Side-chain replacements in a nanobody against an anti-sigma factor antagonist

The target is an anti-sigma factor antagonist from Planctomycetota, possibly a single domain of it.

Target sequence: MQIDVQHHGAIPVVRAFGDLTGGNNTLLVDEVVKLLDQGKTRLVLDLSHVAFIGSLGIGDLVRVVTQANSMGGKVILAALSPFVDGVLKTTKLDRFFDVSPSVDEAVGRIGK

Starting nanobody, numbered sequentially along the chain: EVQLVESGGGLVQAGGSLRLSCVASGINVKLSMLAWYRQPPGNERDWVATIYLDKTAYADSVKGRFTVSRDNAKNTLYLQMNSLEPEDTATYYCWDYVNAIWGQGTLVTVSS

Modelled complex:
């Protein structure tokens, strides 16, 4: 797992590369928490390079989303691979997450 | 430390009702994404229902019969189970997505 943070204007876009398996890999959570602590409580997760998600990886997504919400912020999950999108739909977690088809769409609406 | 303690299971005839409780400590149920799972004898755990803030989702097999809810003052998650069927026989667990914590489970047996 690698993490890259880009900024589209004032909006952080956190890009994840590799599988979201959680466990010993806390990079996604750590990077998002760092941004939240800096007051950047509205952000986009670019998951276009994430082909697989496990149950601990779902826990990481829930942690970042719920922590941002608790601070009055928001996380949008963008550009999900077909597998990750399928996992969220079959577990009905897509009802609890804000999902966007692209990073550009997510950035355009996260300020609202 | 986070703890989840389920109760309310028992033996019930088909068509009957039960309400399960999950008392939480170490987390704030109001702000948490929480779920009920069940494990039928000899099978894997199956997702039943999820609640987060004002949203709920249900597995198709229980939709319309089961209702997940919470009492924030008591820090407790509930599962109201109506119109029980023998196929609902399982050990029921509450689950905290963020901390990846199960309760000890409460057994529900539905007799025909």
């Amino acid at each position: 797992m690698q993490i890259d943070v880009q900024h589209h204007g004032a909006i952080p876009v956190v890009r994840a590369f590799g599988d979201l398996t959680g466990g010993n890999n806390t990079l996604l959570v750590d990077e998002v928490v760092k941004l939240l602590d800096q007051g950047k409580t509205r952000l986009v997760l670019d998951l276009s390079h994430v082909a697989f998600i496990g149950s601990l990886g779902i826990g990481d997504l829930v942690r970042v989303v719920t922590q941002a919400n608790s601070m009055g912020g928001k996380v949008i999950l963008a550009a999900l691979s077909p597998f990750v999108d399928g996992v969220l739909k079959t577990t009905k977690l897509d009802r609890f997450f804000d999902v966007s088809p692209s990073v550009d769409e997510a950035v355009g609406r996260i300020g609202k | 430390e986070v703890q989840l303690v389920e109760s309310g299971g028992g033996l019930v005839q088909a068509g009957g009702s039960l309400r399960l409780s999950c008392v939480a400590s170490g987390i704030n149920v109001k702000l948490s994404m929480l779920a009920w799972y069940r494990q039928p004898p000899g099978n894997e755990r199956d997702w039943v229902a999820t609640i987060y803030l004002d949203k709920t989702a249900y597995a198709d097999s229980v939709k319309g019969r089961f209702t997940v809810s919470r009492d924030n003052a008591k820090n407790t998650l509930y599962l109201q189970m109506n119109s029980l069927e023998p196929e609902d026989t399982a050990t029921y667990y509450c689950w905290d997505y963020v901390n990846a914590i199960w309760g000890q489970g409460t057994l529900v047996t539905v007799s025909s």

None of these binders has been made or tested, and all structures and binding effects are predictions.

The first variant combines T50V and Y52I in CDR2, and predicted binding drops sharply. In the starting design, which is the baseline, binder T50 rests against target F96, while binder Y52 contacts target T66 and F96 and hydrogen-bonds to N69. Both replacements remove a hydroxyl, and isoleucine also lacks the reach of an aromatic ring. Either loss could matter, but the variant has no reliable pose to inspect.

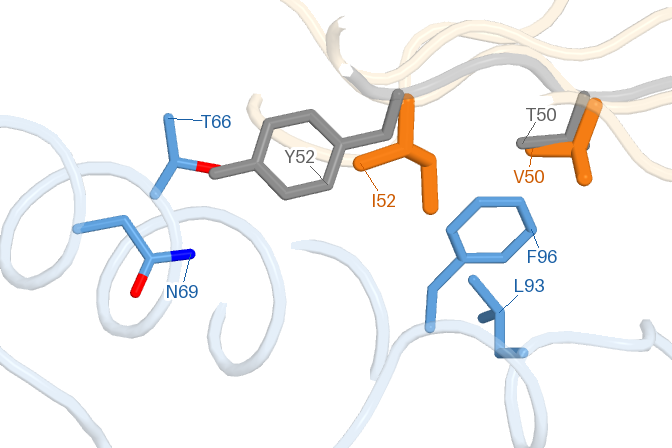
Y52I and T50V near target T66, N69, L93 and F96, with old side chains gray, new ones orange and target residues blue. Each close-up shows one of several predicted models, with close polar atoms joined by dashes; the text follows the consensus of the predictions, so the two can differ.

Following L31P in CDR1 with Y97T and V98L in CDR3, predicted binding is greatly reduced. Binder L31 only grazes target T66, but Y97 lies against the hydrophobic target residues V62 and L93. Binder V98 contacts target V62 and R63, with a backbone hydrogen bond to the latter. Threonine is probably too short to stand in for the ring, though an uncertain pose leaves that a guess.

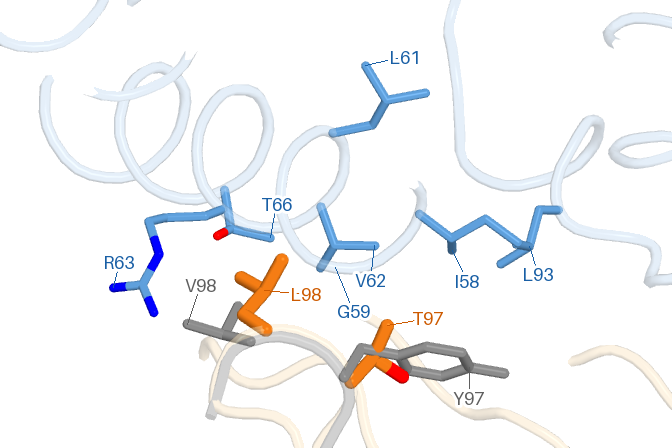
Y97T and V98L laid onto the earlier design's pose, near target V62, R63 and L93.

Y52S with V98T and N99I appears to impair binding severely in the model. Serine gives up the CDR2 ring, and threonine puts a hydroxyl where the binder's valine meets nonpolar target V62. Binder N99 has no consistent target contact to lose. The first two look the likelier causes, but the complex cannot be placed with confidence.

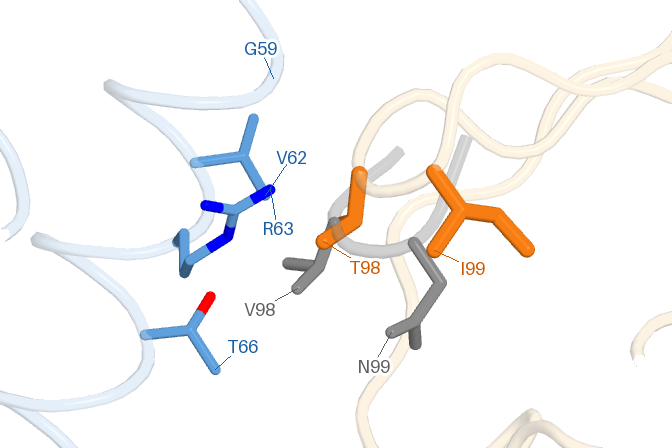
V98T and N99I near target G59, V62, R63 and T66.

T56S with N99I is predicted to enhance affinity. Binder T56 in CDR2 brushes target R95 and F96, and the smaller serine brushes only F96. Position 99 makes no lasting target contact either way, and binder V98 loses its backbone hydrogen bond to target R63. These contacts don't explain the gain. Both replacements carry forward as the new baseline.

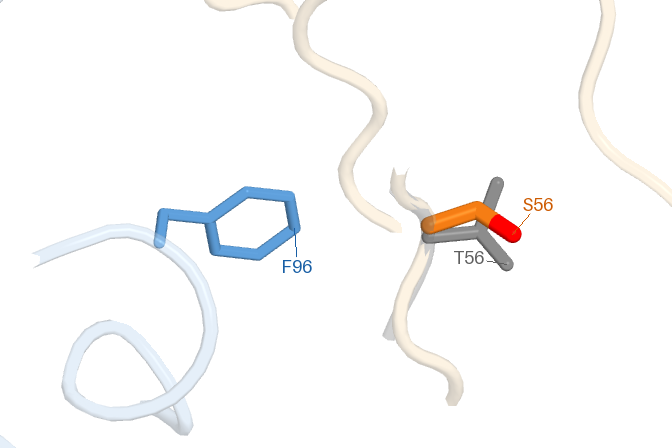
T56S beside target F96.

The variant with I51L, Y52I and A57L behaves as a badly compromised binder in the prediction. All three CDR2 positions lie by target F96: I51 touches it lightly, Y52 sits against it, and A57 meets both it and target K92. No dependable pose emerges, but losing the ring and crowding a leucine into alanine's space are both plausible costs.

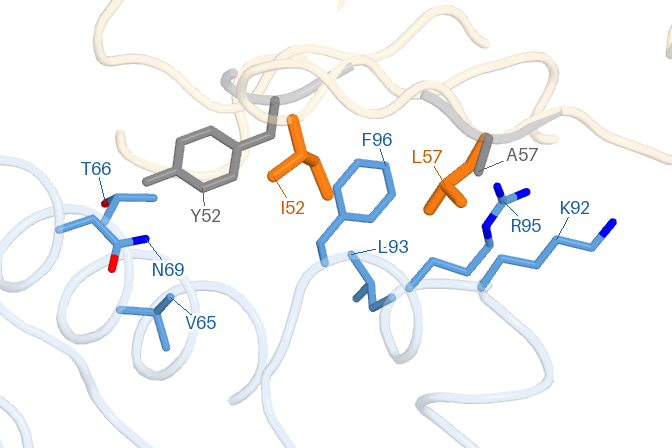
Y52I and A57L laid onto the earlier design's pose, near target T66, N69, K92 and F96.

With Y52W and S56T, predicted engagement of the target wanes steeply. Tryptophan keeps target F96 and reaches V62 and V65, but gives up tyrosine's T66 contact and N69 hydrogen bond. The restored threonine again skims target R95 and F96. Elsewhere, binder M33 picks up target L93 while binder Y97 loses V62. The larger ring may fit awkwardly among these neighbors, though its effect can't be separated from that of S56T.

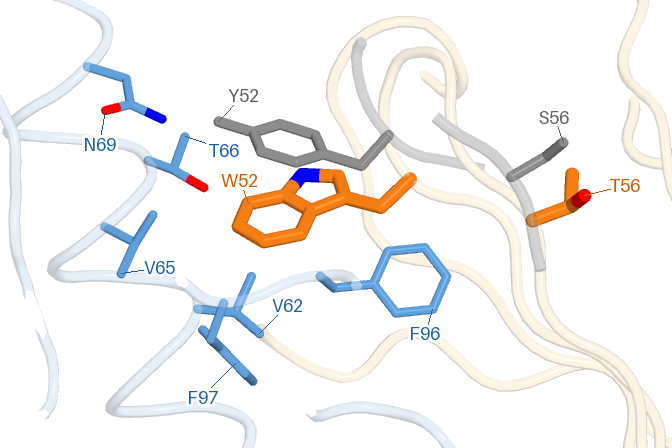
Y52W and S56T near target V62, V65, T66, N69, F96 and F97.

Try Y52G, S56G and Y97D together, and binding falls a long way, per the model. The glycines strip side chains from CDR2 and likely loosen it. Aspartate puts a charge where binder Y97 covers target V62 and L93, and burying a carboxylate against such residues is usually costly. The pose is too uncertain to confirm either idea.

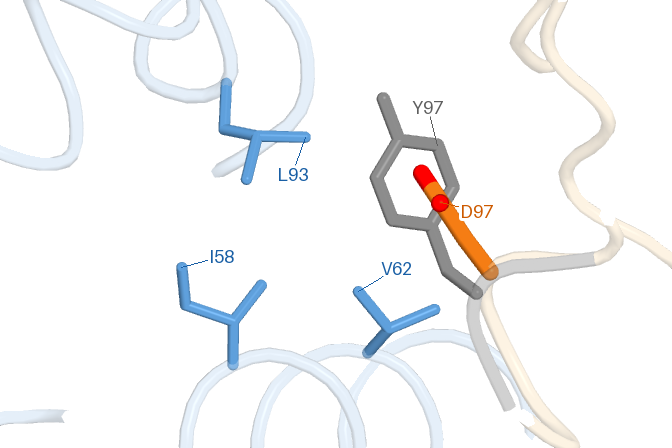
Y97D laid onto the earlier design's pose, near target I58, V62 and L93.

After M33A, Y52I and Y97F, expected binding is much weaker. Binder M33 in CDR1 contacts target V62 and F96, so shrinking it along with Y52 takes a lot of bulk off the same hydrophobic patch, perhaps leaving it poorly covered. Phenylalanine keeps the ring at 97, but without a trustworthy pose or a separate test, the value of the lost hydroxyl is unknown.

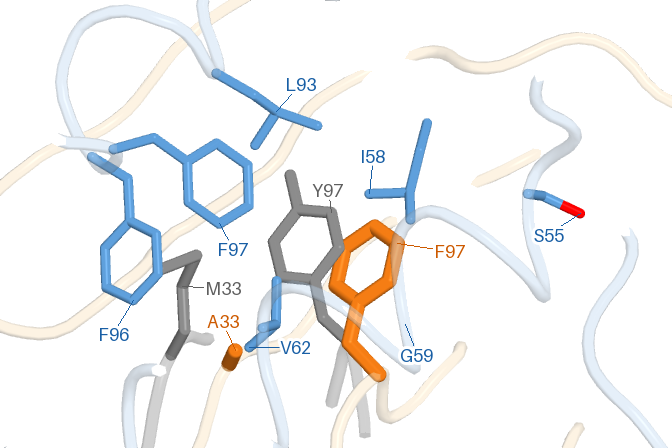
Y97F and M33A near target V62, L93, F96 and F97.

Modeled next is Y52K with A100G, which appears to impair binding heavily. Binder A100 in CDR3 only just reaches target L56, so glycine removes little contact, although it adds flexibility. Lysine trades a flat ring for a mobile, charged chain beside target F96. That seems the larger liability, but the model settles on no clear pose.

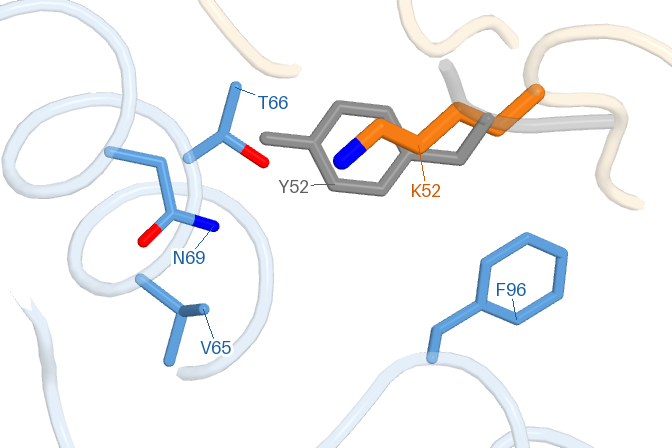
Y52K near target V65, T66, N69 and F96.

The combination of K55R, S56D and Y97A is a strongly affinity-reducing change in the prediction. Binder K55 lies against target F96, and arginine keeps its charge but changes its shape. Aspartate adds a negative charge next door, and alanine removes the ring covering target V62 and L93. The placement is unresolved, but the result suggests that keeping binder Y52 is not enough by itself.

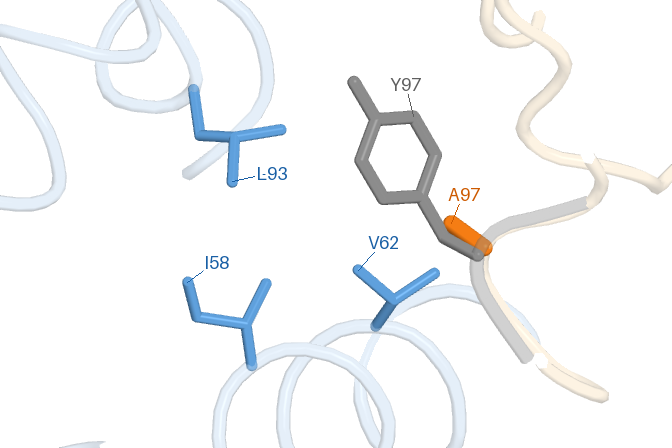
Y97A laid onto the earlier design's pose, near target I58, V62 and L93.

The I51L and A100P variant behaves as a weaker binder in the model. Leucine keeps the same glancing contact with target F96 that isoleucine has, while proline loses alanine's light touch on target L56. So small a contact change explains little, and proline's constraint on the CDR3 backbone may contribute.

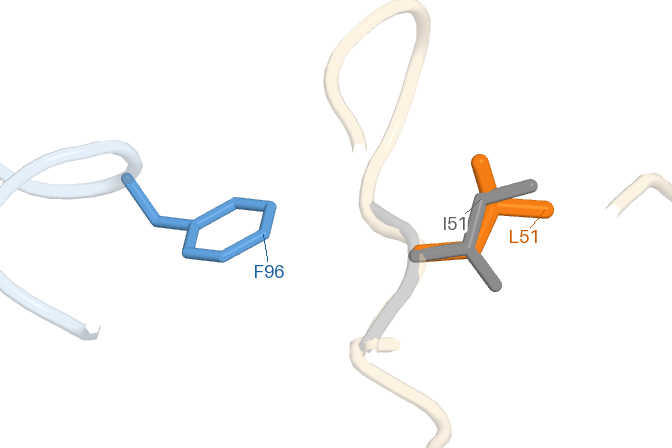
I51L beside target F96.

With T50R, Y52G and A57M, modeled engagement falls off drastically. All three binder positions contact target F96 in the baseline. The variant deletes the large side chain and lengthens the two small ones, bringing a positive charge near target K92 and R95. This probably spoils the fit around F96, though there is no convincing pose to check.

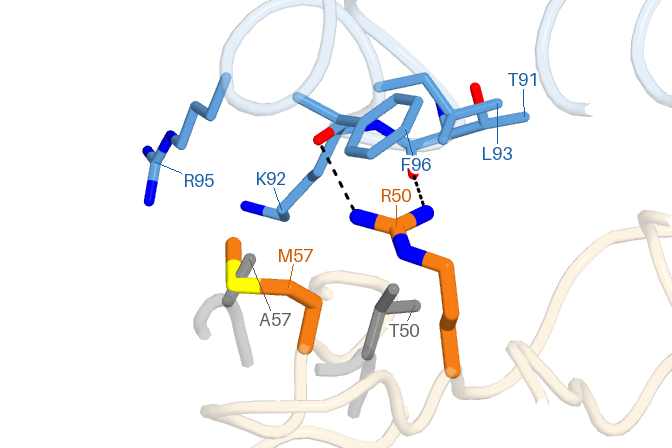
A57M and T50R near target K92, L93, R95 and F96.

Put in Y52H and Y58S, and predicted binding drops steeply. Histidine keeps target F96 but loses the T66 contact and N69 hydrogen bond, suggesting that the smaller ring covers too little. Serine retains the hydrogen bond from binder 58 to target K92, which runs through the backbone. Binder V98 loses target R63, and binder K63 moves away from the like-charged target R95, evidently without making up the deficit.

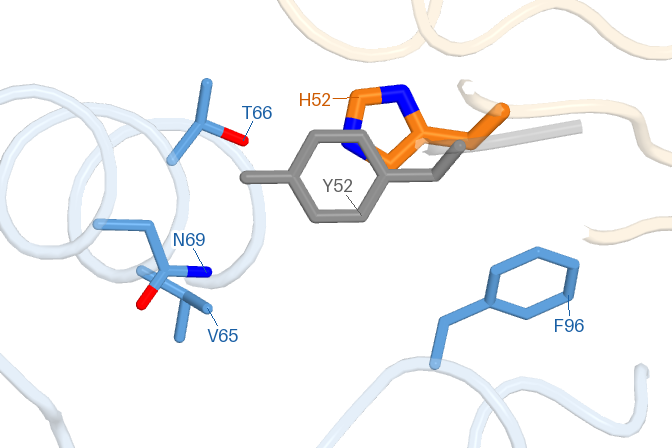
Y52H near target V65, T66, N69 and F96.

Following K55I and S56I, computed binding is far weaker. Where binder K55 meets only target F96, isoleucine contacts V62, L93 and F96, while I56 has no steady partner. The nanobody now sits in a different pose, however, so these hydrophobic contacts belong to another arrangement and don't simply add to the baseline's.

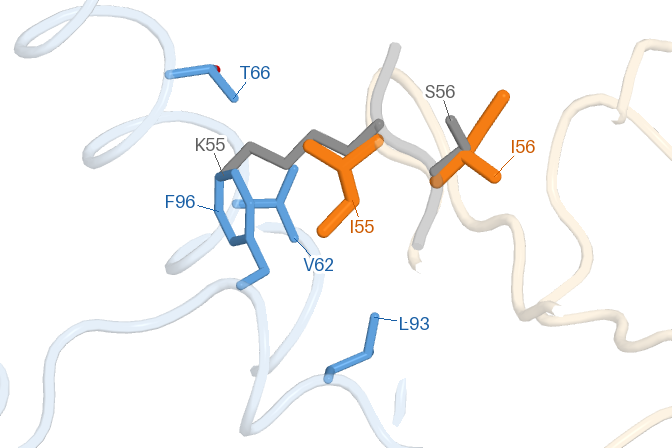
K55I and S56I near target V62, T66, L93 and F96, with the old binder laid onto the new pose.

Y58F with A100W appears to harm predicted binding badly. Tryptophan reaches target S55 and I58, where alanine only brushes L56. Meanwhile, binder 58 loses its backbone hydrogen bond to target K92 and just grazes R95. Phenylalanine has the same backbone as tyrosine, so the lost bond hints at a small displacement, possibly to accommodate the tryptophan.

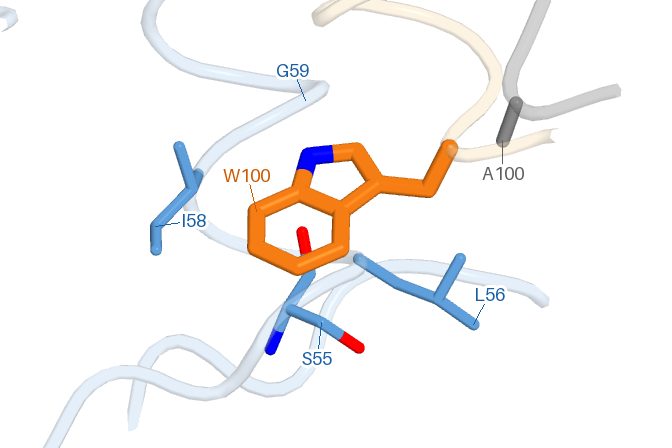
A100W near target S55, L56, I58 and G59.

Y52H paired with S56T is predicted to reduce affinity greatly. Histidine again holds only target F96, losing T66 and N69, and threonine lightly touches R95 and F96. Binder V98 regains its backbone hydrogen bond to target R63, but binder K63 comes near the like-charged target K92. Both histidine variants lose the same contacts at 52, which supports the idea that this ring is too small.

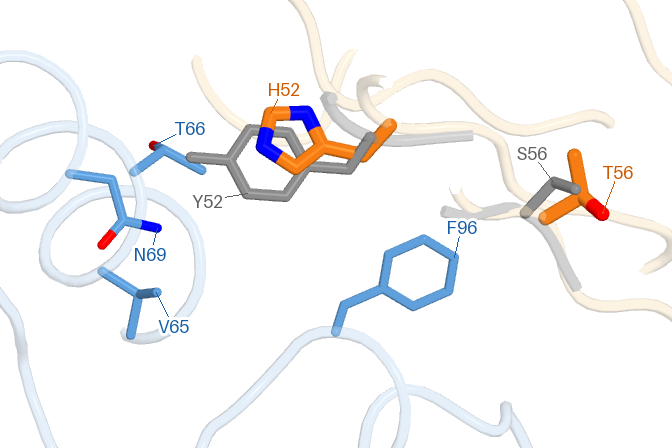
Y52H and S56T near target V65, T66, N69 and F96.

The variant with N28P, M33A and Y52W behaves as an improved binder in the prediction. Binder 28 in CDR1 has no steady target contact before or after. Alanine at 33 keeps target V62 but releases F96. Tryptophan gives up the hydrogen bond to target N69, forms one to T66, and nestles against V62, V65, L93, F96 and F97.

The pose shifts as well. Binder L53 reaches target N69, framework W47 reaches target R95, and binder Y97 exchanges its V62 contact for a hydrogen bond to the backbone of target T91. Binder Y58 and D60 lose their hydrogen bond and salt bridge, respectively, to target K92. Since Y52W fares poorly with M33 present, a reasonable inference is that alanine makes room for the larger ring. The two tryptophan variants also differ at 28 and 56, so no single replacement can take the credit. All three carry forward.

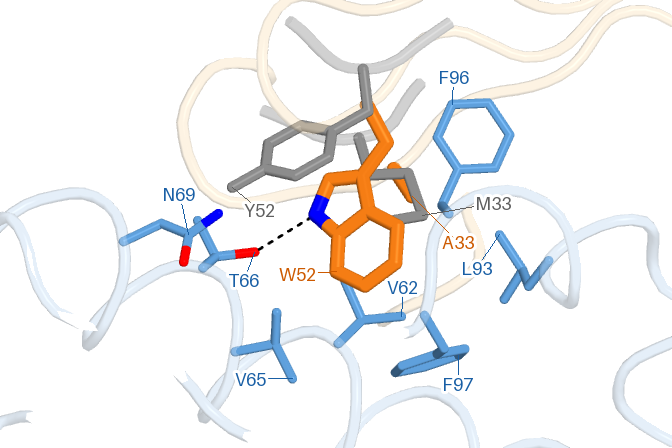
Y52W and M33A near target V62, V65, T66, N69, L93, F96 and F97.

That variant is the best overall. It carries N28P, M33A, Y52W, T56S and N99I, has a confidently modeled interface, and is predicted to bind far better than the start.

Final nanobody: EVQLVESGGGLVQAGGSLRLSCVASGIPVKLSALAWYRQPPGNERDWVATIWLDKSAYADSVKGRFTVSRDNAKNTLYLQMNSLEPEDTATYYCWDYVIAIWGQGTLVTVSS

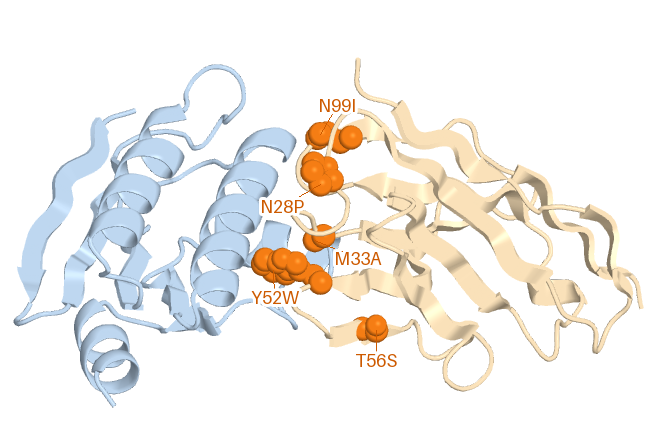
The whole final complex, with the target pale blue, the binder pale orange and side chains that differ from the start as orange spheres.

The predictions favor covering the hydrophobic patch formed by the target's helical V62 and V65 and its loop residues L93, F96 and F97. That calls for a large aromatic at binder 52 that can also hydrogen-bond to the helix: tyrosine with M33 or, in the best design, tryptophan with A33. They favor keeping compact T50 and A57, along with K55, around target F96, and W47 against target K92 and R95. In CDR3, they favor Y97 against target T91 and L93, nonpolar V98 against V62 and R63, and a small alanine at 100.

The modeled results argue against small, aliphatic or charged residues at binder 52, losing the ring at 97, and adding bulk at 50, 57 or 100, although all of these are tried only in combination. The salt bridge to target K92 appears dispensable, and extra hydrophobic contacts seem to help only when the surrounding side chains fit with them.